# Substitutions in an antibody against an Efquatrovirus transcriptional regulator

The target is a transcriptional regulator from an unclassified Efquatrovirus, possibly one domain of it: MHYKWTEKGTDSNKDYHFIMWHEEEYDDVVVRCTYGNGSIGSYSTQKIFSKGEERYIYDELDKMKERLYEWSHK

The starting antibody Fv, with heavy (HC) and light (LC) chains each numbered sequentially: VH: EVQLVESGGGLVKPGGSLRLSCAASGFTFDVYSDHWVRQAPGKGLEWVSSISSSFGSTYYADSVKGRFTISRDNSGNSLFLQMNSLRVEDTAVYYCARLTVIFGPGSVDRLLDNWGQGTLVTVSS VL: QSVLTQTPSASGTPGQRVTISCSGSRSILGKRSMYWFQQFPGAAPQLLIYRNDKRFSGVPARFSGSKSDTSASLAISGLRSEDEAHYYCAALLGFPSGTVFGGGTKVTVL

Predicted complex (target, then binder):
Amino acid sequence: MHYKWTEKGTDSNKDYHFIMWHEEEYDDVVVRCTYGNGSIGSYSTQKIFSKGEERYIYDELDKMKERLYEWSHK
Amino acid sequence: EVQLVESGGGLVKPGGSLRLSCAASGFTFDVYSDHWVRQAPGKGLEWVSSISSSFGSTYYADSVKGRFTISRDNSGNSLFLQMNSLRVEDTAVYYCARLTVIFGPGSVDRLLDNWGQGTLVTVSS
Amino acid sequence: QSVLTQTPSASGTPGQRVTISCSGSRSILGKRSMYWFQQFPGAAPQLLIYRNDKRFSGVPARFSGSKSDTSASLAISGLRSEDEAHYYCAALLGFPSGTVFGGGTKVTVL
């Protein structure tokens, strides 16, 4: 089951699109974040949270957005 | 291209210590974890220890818990195995291995695809 | 004792199909991705198969993997002399708790 949500972007007409899921075969959580308007040319990053690392998810979501914003403005 | 090179193996007496190093040449963005895997002479492969790339969580086989410590430097280009209280049964070729990931749309492939050539540890009186 | 059990040897003549089995519990084979590694004498293991049946880059199509809830198999069709090696199945046991390897199968080409 994939969990999806969107957070308003800093730039006009751009948003952070999140998808998060549990991978049963590895018992970990994967989060992917894409910054853009949902078209080609968007910036993406991913993070895997192993068993026992779930407590870092909330803080890491903010870091993922920050990294994508910085990357998109280079 | 990532290349892994182990060093630090040698001959040591039971109860002694050794520190293994694994140097990664090249850089990868999609490293999931690093591992030590050993192979006793004429025997099969045995997982020893792992460290996660993201948060540095460490894991050990029961046979080495409390005696071995896996670590990585801040750059992630060097992996270490501190081996204390060595026993004859720890005699093996020690490989470092790197597990990388390929992210697809809604899927993740995990590849234990990079192995060093190994370093021999001999524990003998 | 390995959690994954492989027969210790298999053999065939050039051109034959050789199948290597790897058995284990439903809690591993029913849930975990299976991997296959090839190891030549004096060399490090090399990845052949990941995610049960996917060939790693550069692996010839004559290598194929399959899995059920209690068994995994590596098949080598069109056996060649260069396929003489040890073959290991493996599974990740909930990350990062470890990788378990089967005991290995030596394939001999007659």
């Amino acid at each position: 089951m994939h969990y999806k949500w969107t957070e308003k972007g800093t730039d006009s007409n751009k948003d952070y699109h999140f998808i998060m899921w549990h991978e049963e075969e590895y018992d970990d959580v994967v989060v992917r974040c894409t910054y853009g308007n949902g078209s080609i040319g968007s910036y993406s990053t991913q993070k895997i949270f192993s068993k026992g690392e779930e407590r870092y998810i909330y803080d890491e979501l903010d870091k993922m957005k920050e990294r994508l914003y910085e990357w998109s403005h280079k | 291209e990532v290349q892994l090179v182990e060093s630090g193996g040698g001959l040591v007496k039971p109860g002694g210590s050794l520190r293994l190093s694994c140097a990664a040449s090249g850089f990868t963005f999609d490293v999931y974890s690093d591992h030590w895997v050993r192979q006793a002479p004429g025997k099969g492969l045995e997982w020893v220890s792992s460290i996660s790339s993201s948060f540095g969580s460490t894991y050990y086989a029961d046979s080495v818990k409390g005696r071995f410590t896996i670590s990585r430097d801040n750059s992630g280009n060097s992996l270490f195995l501190q081996m204390n209280s060595l026993r004859v049964e720890d005699t093996a070729v020690y490989y470092c291995a790197r597990l990388t990931v390929i992210f697809g749309p809604g899927s993740v492939d995990r590849l234990l695809d990079n192995w060093g050539q190994g370093t021999l540890v001999t524990v003998s009186s | 004792q390995s959690v994954l059990t492989q027969t210790p040897s298999a053999s065939g003549t050039p051109g034959q199909r050789v199948t290597i089995s790897c058995s284990g519990s439903r809690s591993i084979l029913g849930k975990r991705s299976m991997y296959w590694f090839q190891q030549f004498p004096g060399a490090a293991p090399q990845l052949l198969i990941y995610r049960n049946d996917k060939r790693f880059s550069g692996v010839p199509a004559r290598f194929s993997g399959s899995k059920s809830d209690t068994s995994a198999s590596l098949a080598i069709s069109g056996l060649r002399s260069e396929d003489e090696a040890h073959y290991y199945c493996a599974a990740l046991l909930g990350f990062p708790s470890g990788t378990v390897f089967g005991g290995g199968t030596k394939v001999t080409v007659l």

All structures and changes in binding described here are computational predictions, not experimental observations.

## HC S107Y

HC S107Y is expected to leave binding about the same. Neither serine nor the much larger tyrosine makes a lasting target contact from this CDR-H3 position, so the added ring seems to find nothing to hold. The starting design remains the baseline.

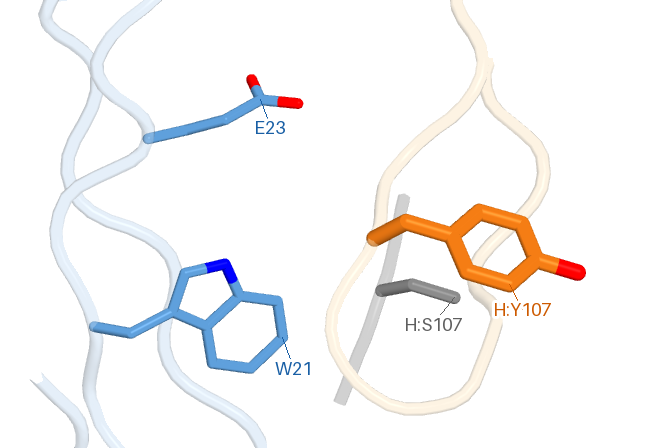
HC S107Y beside target W21 and E23, with the old side chain gray, the new one orange and target residues blue. In every panel, a dashed line is a polar contact in that particular model; the text goes by what most predictions agree on, which may be fewer bonds.

## LC K31R

With LC K31R, the antibody is expected to be a comparable binder. Both basic side chains only graze target E25 from CDR-L1. Elsewhere, LC F95 settles against target I48 while HC Y32 loses target D28 and I48, with no evident net benefit. The substitution is not kept.

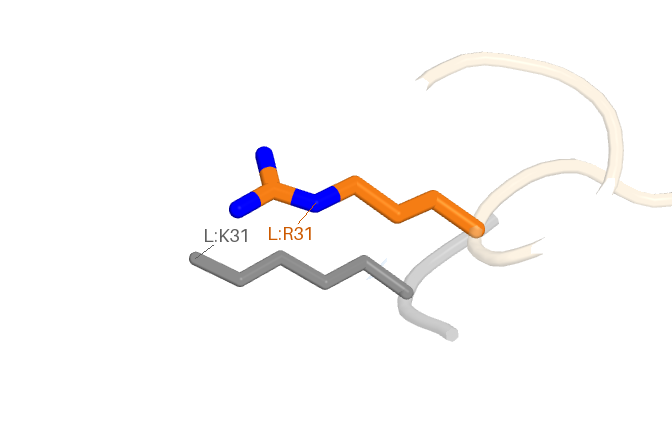
LC K31R, with no target residue near enough to be drawn.

## LC P96R

LC P96R brings no appreciable change in predicted binding. Proline at this CDR-L3 position merely brushes target K51, and arginine does the same, finding no partner for its positive charge. The baseline stands.

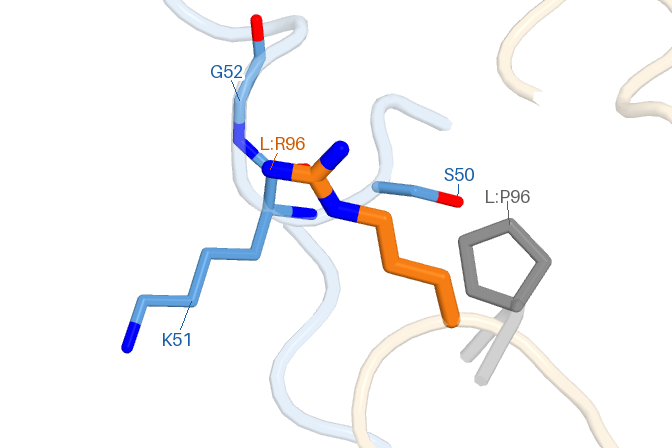
LC P96R with target S50, K51 and G52.

## HC V31E/G106N

The HC V31E/G106N variant is expected to be a stronger binder and becomes the baseline. In CDR-H1, valine has no steady partner, whereas glutamate lies along target K47 and forms a salt bridge with it. HC position 106 makes no lasting contact as either glycine or asparagine.

LC F95 also gains contact with target D28 and I48 and a hydrogen bond from its backbone to target S50, while HC Y32 loses target D28 and I48. The new charge pair is the likeliest source of the gain, although this variant cannot separate the two substitutions.

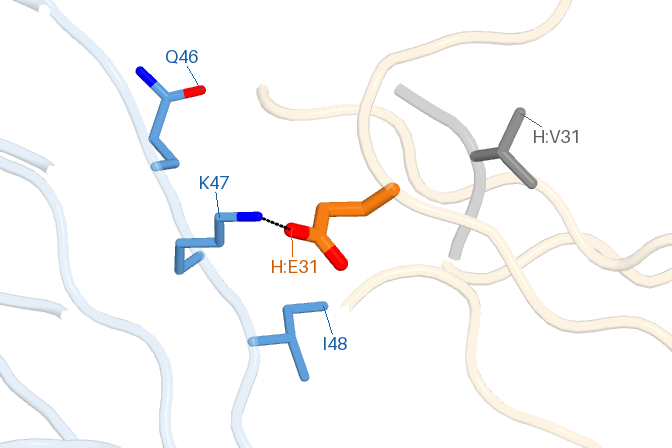
HC V31E with target Q46, K47 and I48.

## HC S107Y/LC R32Y

Combining HC S107Y with LC R32Y is expected to give a weaker binder, and neither is kept. HC Y107 again has no stable partner. In CDR-L1, LC R32 rests against target E25; tyrosine keeps that contact and adds target Y26, but carries no positive charge. Despite some gains elsewhere, LC S33 and F95 lose hydrogen bonds with target Y26, and HC V101 leaves target I48.

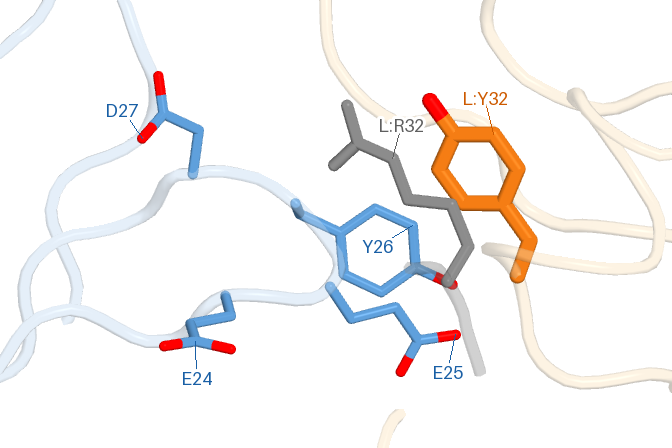
LC R32Y with target E24, E25, Y26 and D27.

## LC R32Y

LC R32Y alone is also expected to make a weaker binder, so arginine stays. The tyrosine trades contact with target E25 for target Y26. New hydrogen bonds form from the LC backbone, but those from LC S33 to target Y26 and from HC Y59 to the backbone of target K51 disappear. With target E24, E25 and D27 making this stretch acidic, a positive side chain probably suits it better than a neutral ring.

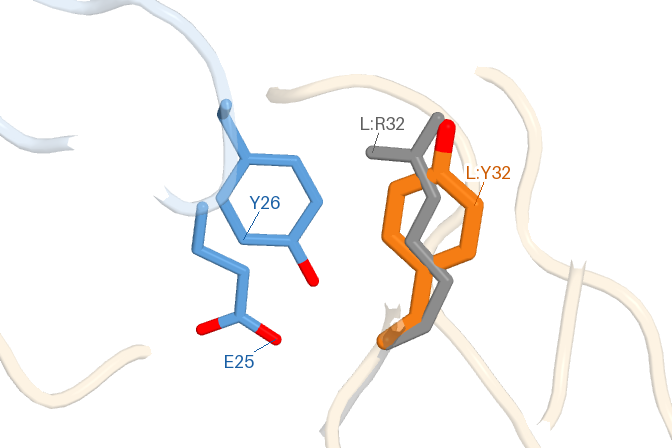
LC R32Y with target E25 and Y26, the old binder superimposed on the new pose.

## HC R110I

The HC R110I variant is expected to be a much weaker binder and is set aside. In the baseline, this CDR-H3 arginine lies against target E23 and Y26 and forms a salt bridge with target D28. Isoleucine has neither the reach nor the charge to do the same. The variant cannot be placed reliably on the target, so the loss of an electrostatic anchor is an inference from the old contacts.

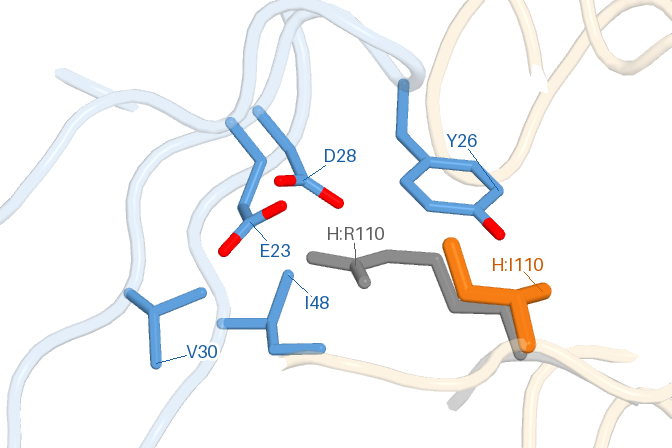
HC R110I superimposed on the earlier design's pose, with target E23, Y26, D28, V30 and I48.

## HC R110I/LC R32Y

A much weaker binder is likewise expected from HC R110I/LC R32Y, leaving the baseline unchanged. The pair removes both the HC arginine that bridges to target D28 and the LC arginine beside target E25. No dependable binding arrangement emerges, and nothing suggests that the tyrosine compensates for the lost salt bridge.

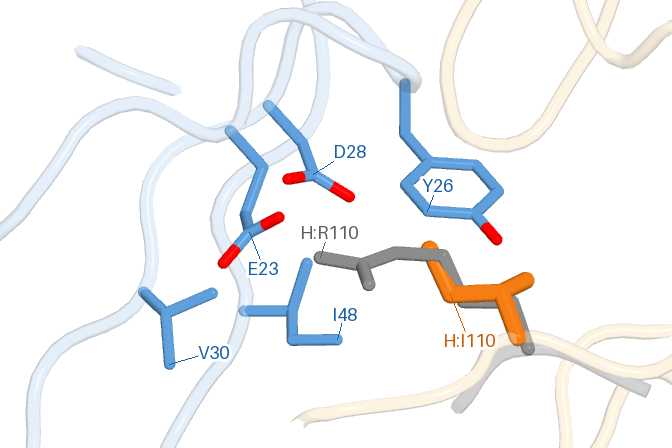
HC R110I in the double variant, overlaid on the earlier design's pose with target E23, Y26, D28, V30 and I48.

## HC S107Y/LC L93M

HC S107Y/LC L93M is expected to be a weaker binder and is not carried forward. HC Y107 now skims target E23, while methionine gives up the faint contact of LC L93 with target D27. Elsewhere, HC V108 gains target E23 and V30, and LC Y35 forms a hydrogen bond to target Y26. These contacts do not explain the decline.

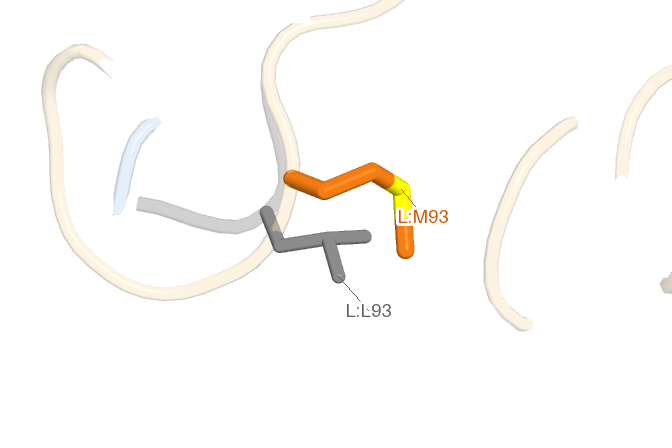
LC L93M, with no target residue close enough to appear.

## HC E31D/V101E

With HC E31D/V101E, the expectation is a weaker binder, so the baseline holds. Aspartate keeps the charge of HC E31 but is one methylene shorter; it loses the salt bridge to target K47 and only grazes target Q46. HC S54 also loses its hydrogen bond to that lysine.

HC E101 touches target I48 as valine does, but brings a carboxylate toward a hydrophobic side chain. Either the shorter reach or this mismatch could be responsible.

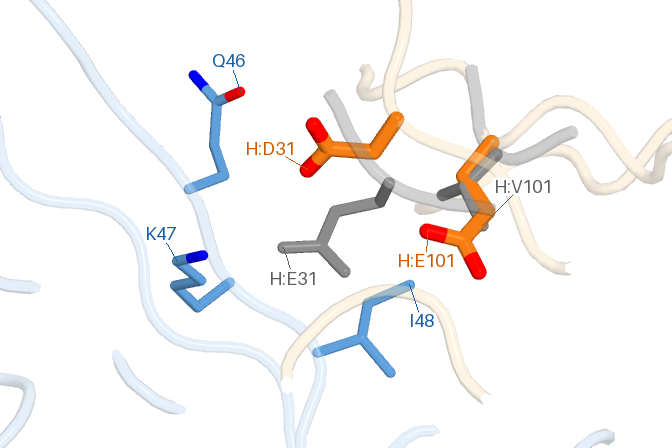
HC E31D/V101E with target Q46, K47 and I48.

## LC R32K/Y35S

The LC R32K/Y35S variant is expected to be a weaker binder and is dropped. Lysine preserves the positive charge and the contact with target E25, and adds a hydrogen bond to the backbone of target E24. Serine, however, loses the contact that LC Y35 makes with target Y26, and LC S33 and F95 each give up a hydrogen bond to the same loop. Removal of the ring is a plausible cause, though it is not tested alone.

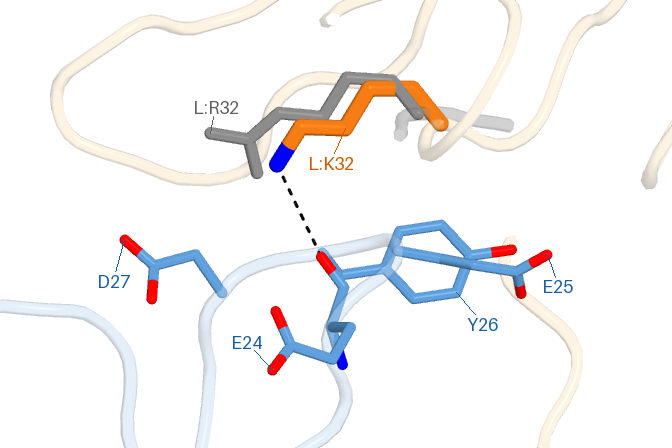
LC R32K with target E24, E25, Y26 and D27.

## HC E31I

HC E31I is expected to yield a weaker binder, and glutamate is retained. Like the original valine, isoleucine has no lasting target contact, and the salt bridge to target K47 is gone. HC Y32 recovers target D28 and I48, but HC Y59 and LC S33 lose hydrogen bonds. This single substitution supports the inference that glutamate contributes to the earlier gain from HC V31E/G106N.

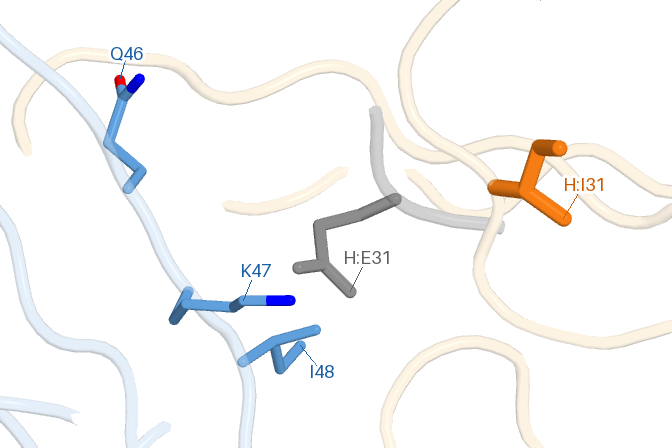
HC E31I with target Q46, K47 and I48.

## LC P96I

With LC P96I, the antibody is expected to be a stronger binder, and the substitution joins HC V31E/G106N in the baseline. Proline scarcely reaches target S50, whereas isoleucine sits against it and hydrogen-bonds to it through its own backbone. Neighboring LC F95 gives up its bond to that serine, among other contacts, while HC E31 gains target I48, HC V108 gains target E23 and LC Y35 bonds to target Y26.

Replacing proline frees a backbone NH, but so does LC P96R, which brings no gain in the starting design. The branched hydrophobic side chain, or the changed baseline, may therefore matter too.

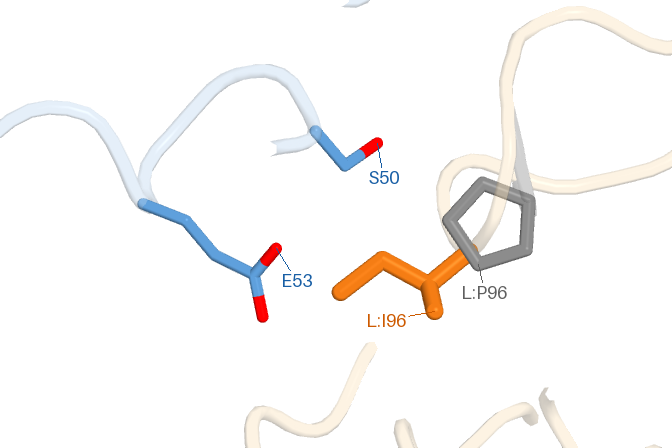
LC P96I with target S50 and E53.

## HC S57M/F103N

HC S57M/F103N is expected to be a much weaker binder than the new baseline and is not kept. In CDR-H2, methionine touches target G52 and E53 but lacks serine's hydrogen bond to the latter. In CDR-H3, asparagine replaces the ring's packing against target V30 and Q46 with a hydrogen bond to that glutamine.

The CDR-H3 backbone gains bonds to target R32, yet HC V101 leaves target I48 and HC V108 leaves target E23. The new polar contacts appear not to repay these losses, although the share of each substitution is unknown.

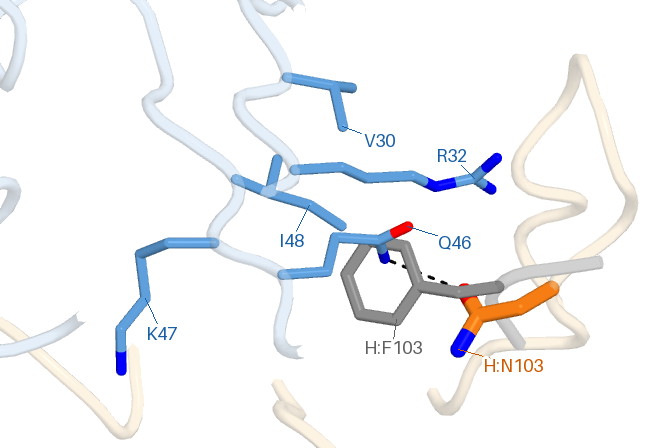
HC F103N with target V30, R32, Q46, K47 and I48.

## HC F55Y/R110P

From HC F55Y/R110P, a much weaker binder is expected, and the baseline stays. Tyrosine keeps phenylalanine's contacts with target F49, E53, Y56 and E60, adding a hydrogen bond to the last. Proline still meets target Y26, but arginine's salt bridges to target E23 and D28 vanish and the antibody shifts on the target. Given the result for HC R110I, the missing arginine is the likelier cause; the effect of HC F55Y alone remains open.

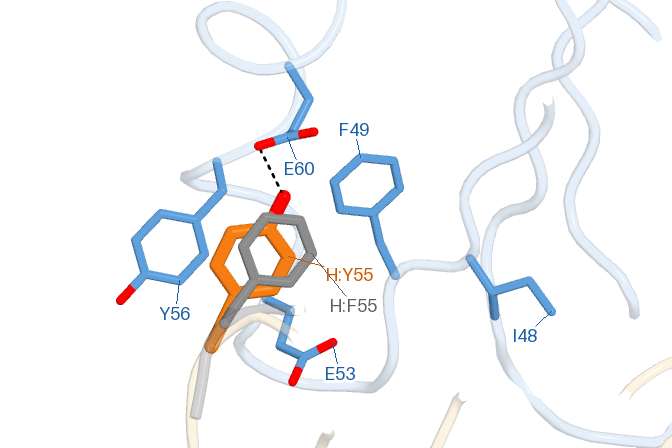
HC F55Y with target I48, F49, E53, Y56 and E60.

## LC R32K

LC R32K on its own is expected to bind about as well as the baseline and is not adopted. Arginine here bonds to the backbone of target E25 and forms a salt bridge with target D27, whereas lysine only brushes target E24, E25 and Y26. Since lysine is tolerated and tyrosine is not, positive charge near this acidic loop may matter more than exact geometry.

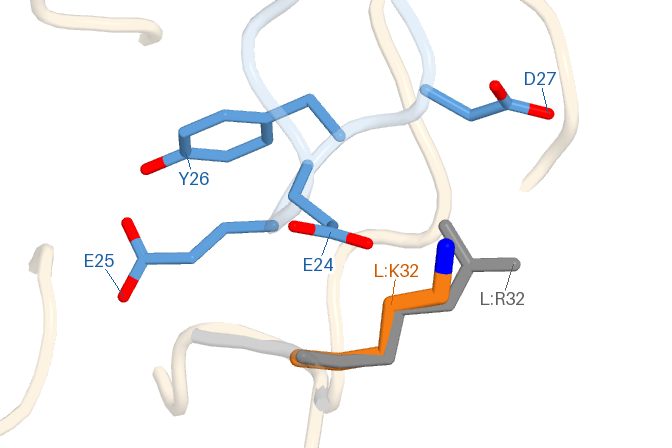
LC R32K alone, with target E24, E25, Y26 and D27.

## LC Y35W

The LC Y35W variant is expected to be a much weaker binder, so tyrosine remains. Its hydrogen bond to target Y26 gives way to a glancing contact from tryptophan, and LC I96 loses its backbone bond to target S50. Together with the serine-containing variant, this suggests that the site favors tyrosine's particular combination of ring size and hydroxyl position.

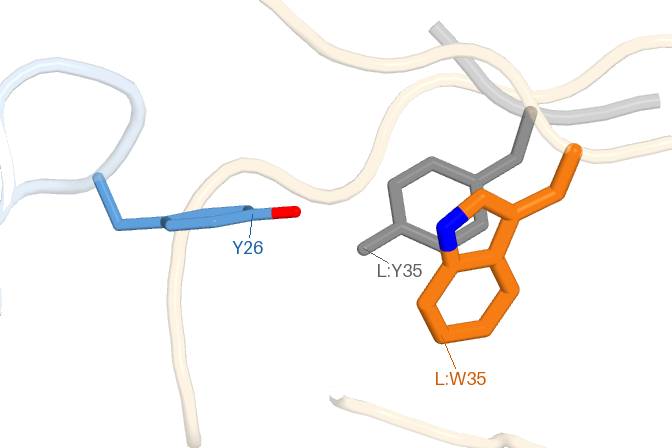
LC Y35W with target Y26.

## HC V31E/G106N with LC P96I

The best design overall carries HC V31E/G106N and LC P96I: VH: EVQLVESGGGLVKPGGSLRLSCAASGFTFDEYSDHWVRQAPGKGLEWVSSISSSFGSTYYADSVKGRFTISRDNSGNSLFLQMNSLRVEDTAVYYCARLTVIFGPNSVDRLLDNWGQGTLVTVSS VL: QSVLTQTPSASGTPGQRVTISCSGSRSILGKRSMYWFQQFPGAAPQLLIYRNDKRFSGVPARFSGSKSDTSASLAISGLRSEDEAHYYCAALLGFISGTVFGGGTKVTVL

It is expected to be a much stronger binder than the starting antibody, although its interface is predicted with only moderate confidence.

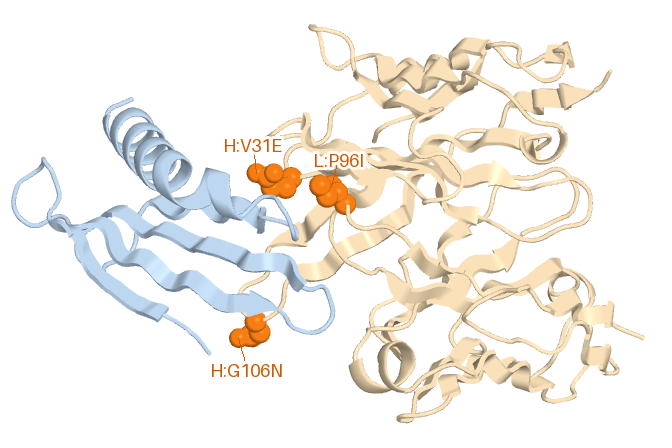
The whole final complex, with the target pale blue, the binder pale orange and side chains that differ from the start as orange spheres.

## What this target wants from a binder

The predictions favor matched charges with enough reach: arginine at HC 110 for target E23 and D28, glutamate at HC 31 for target K47, and arginine or lysine at LC 32 beside the acidic loop. They also favor tyrosine at LC 35 against target Y26 and isoleucine at LC 96 against target S50.

The best model retains hydrophobic packing from HC F55, V101 and F103, and hydrogen bonds from the small hydroxyl side chains of HC S52 and S57 to target E53, though none of these positions is varied alone.

The changes to avoid, by these predictions, are removing the charges at HC 110, HC 31 or LC 32, resizing the ring at LC 35 and, less certainly, making the hydrophobic CDR-H3 contacts polar. Added bulk at HC 107, which hardly engages the target, brings no expected benefit.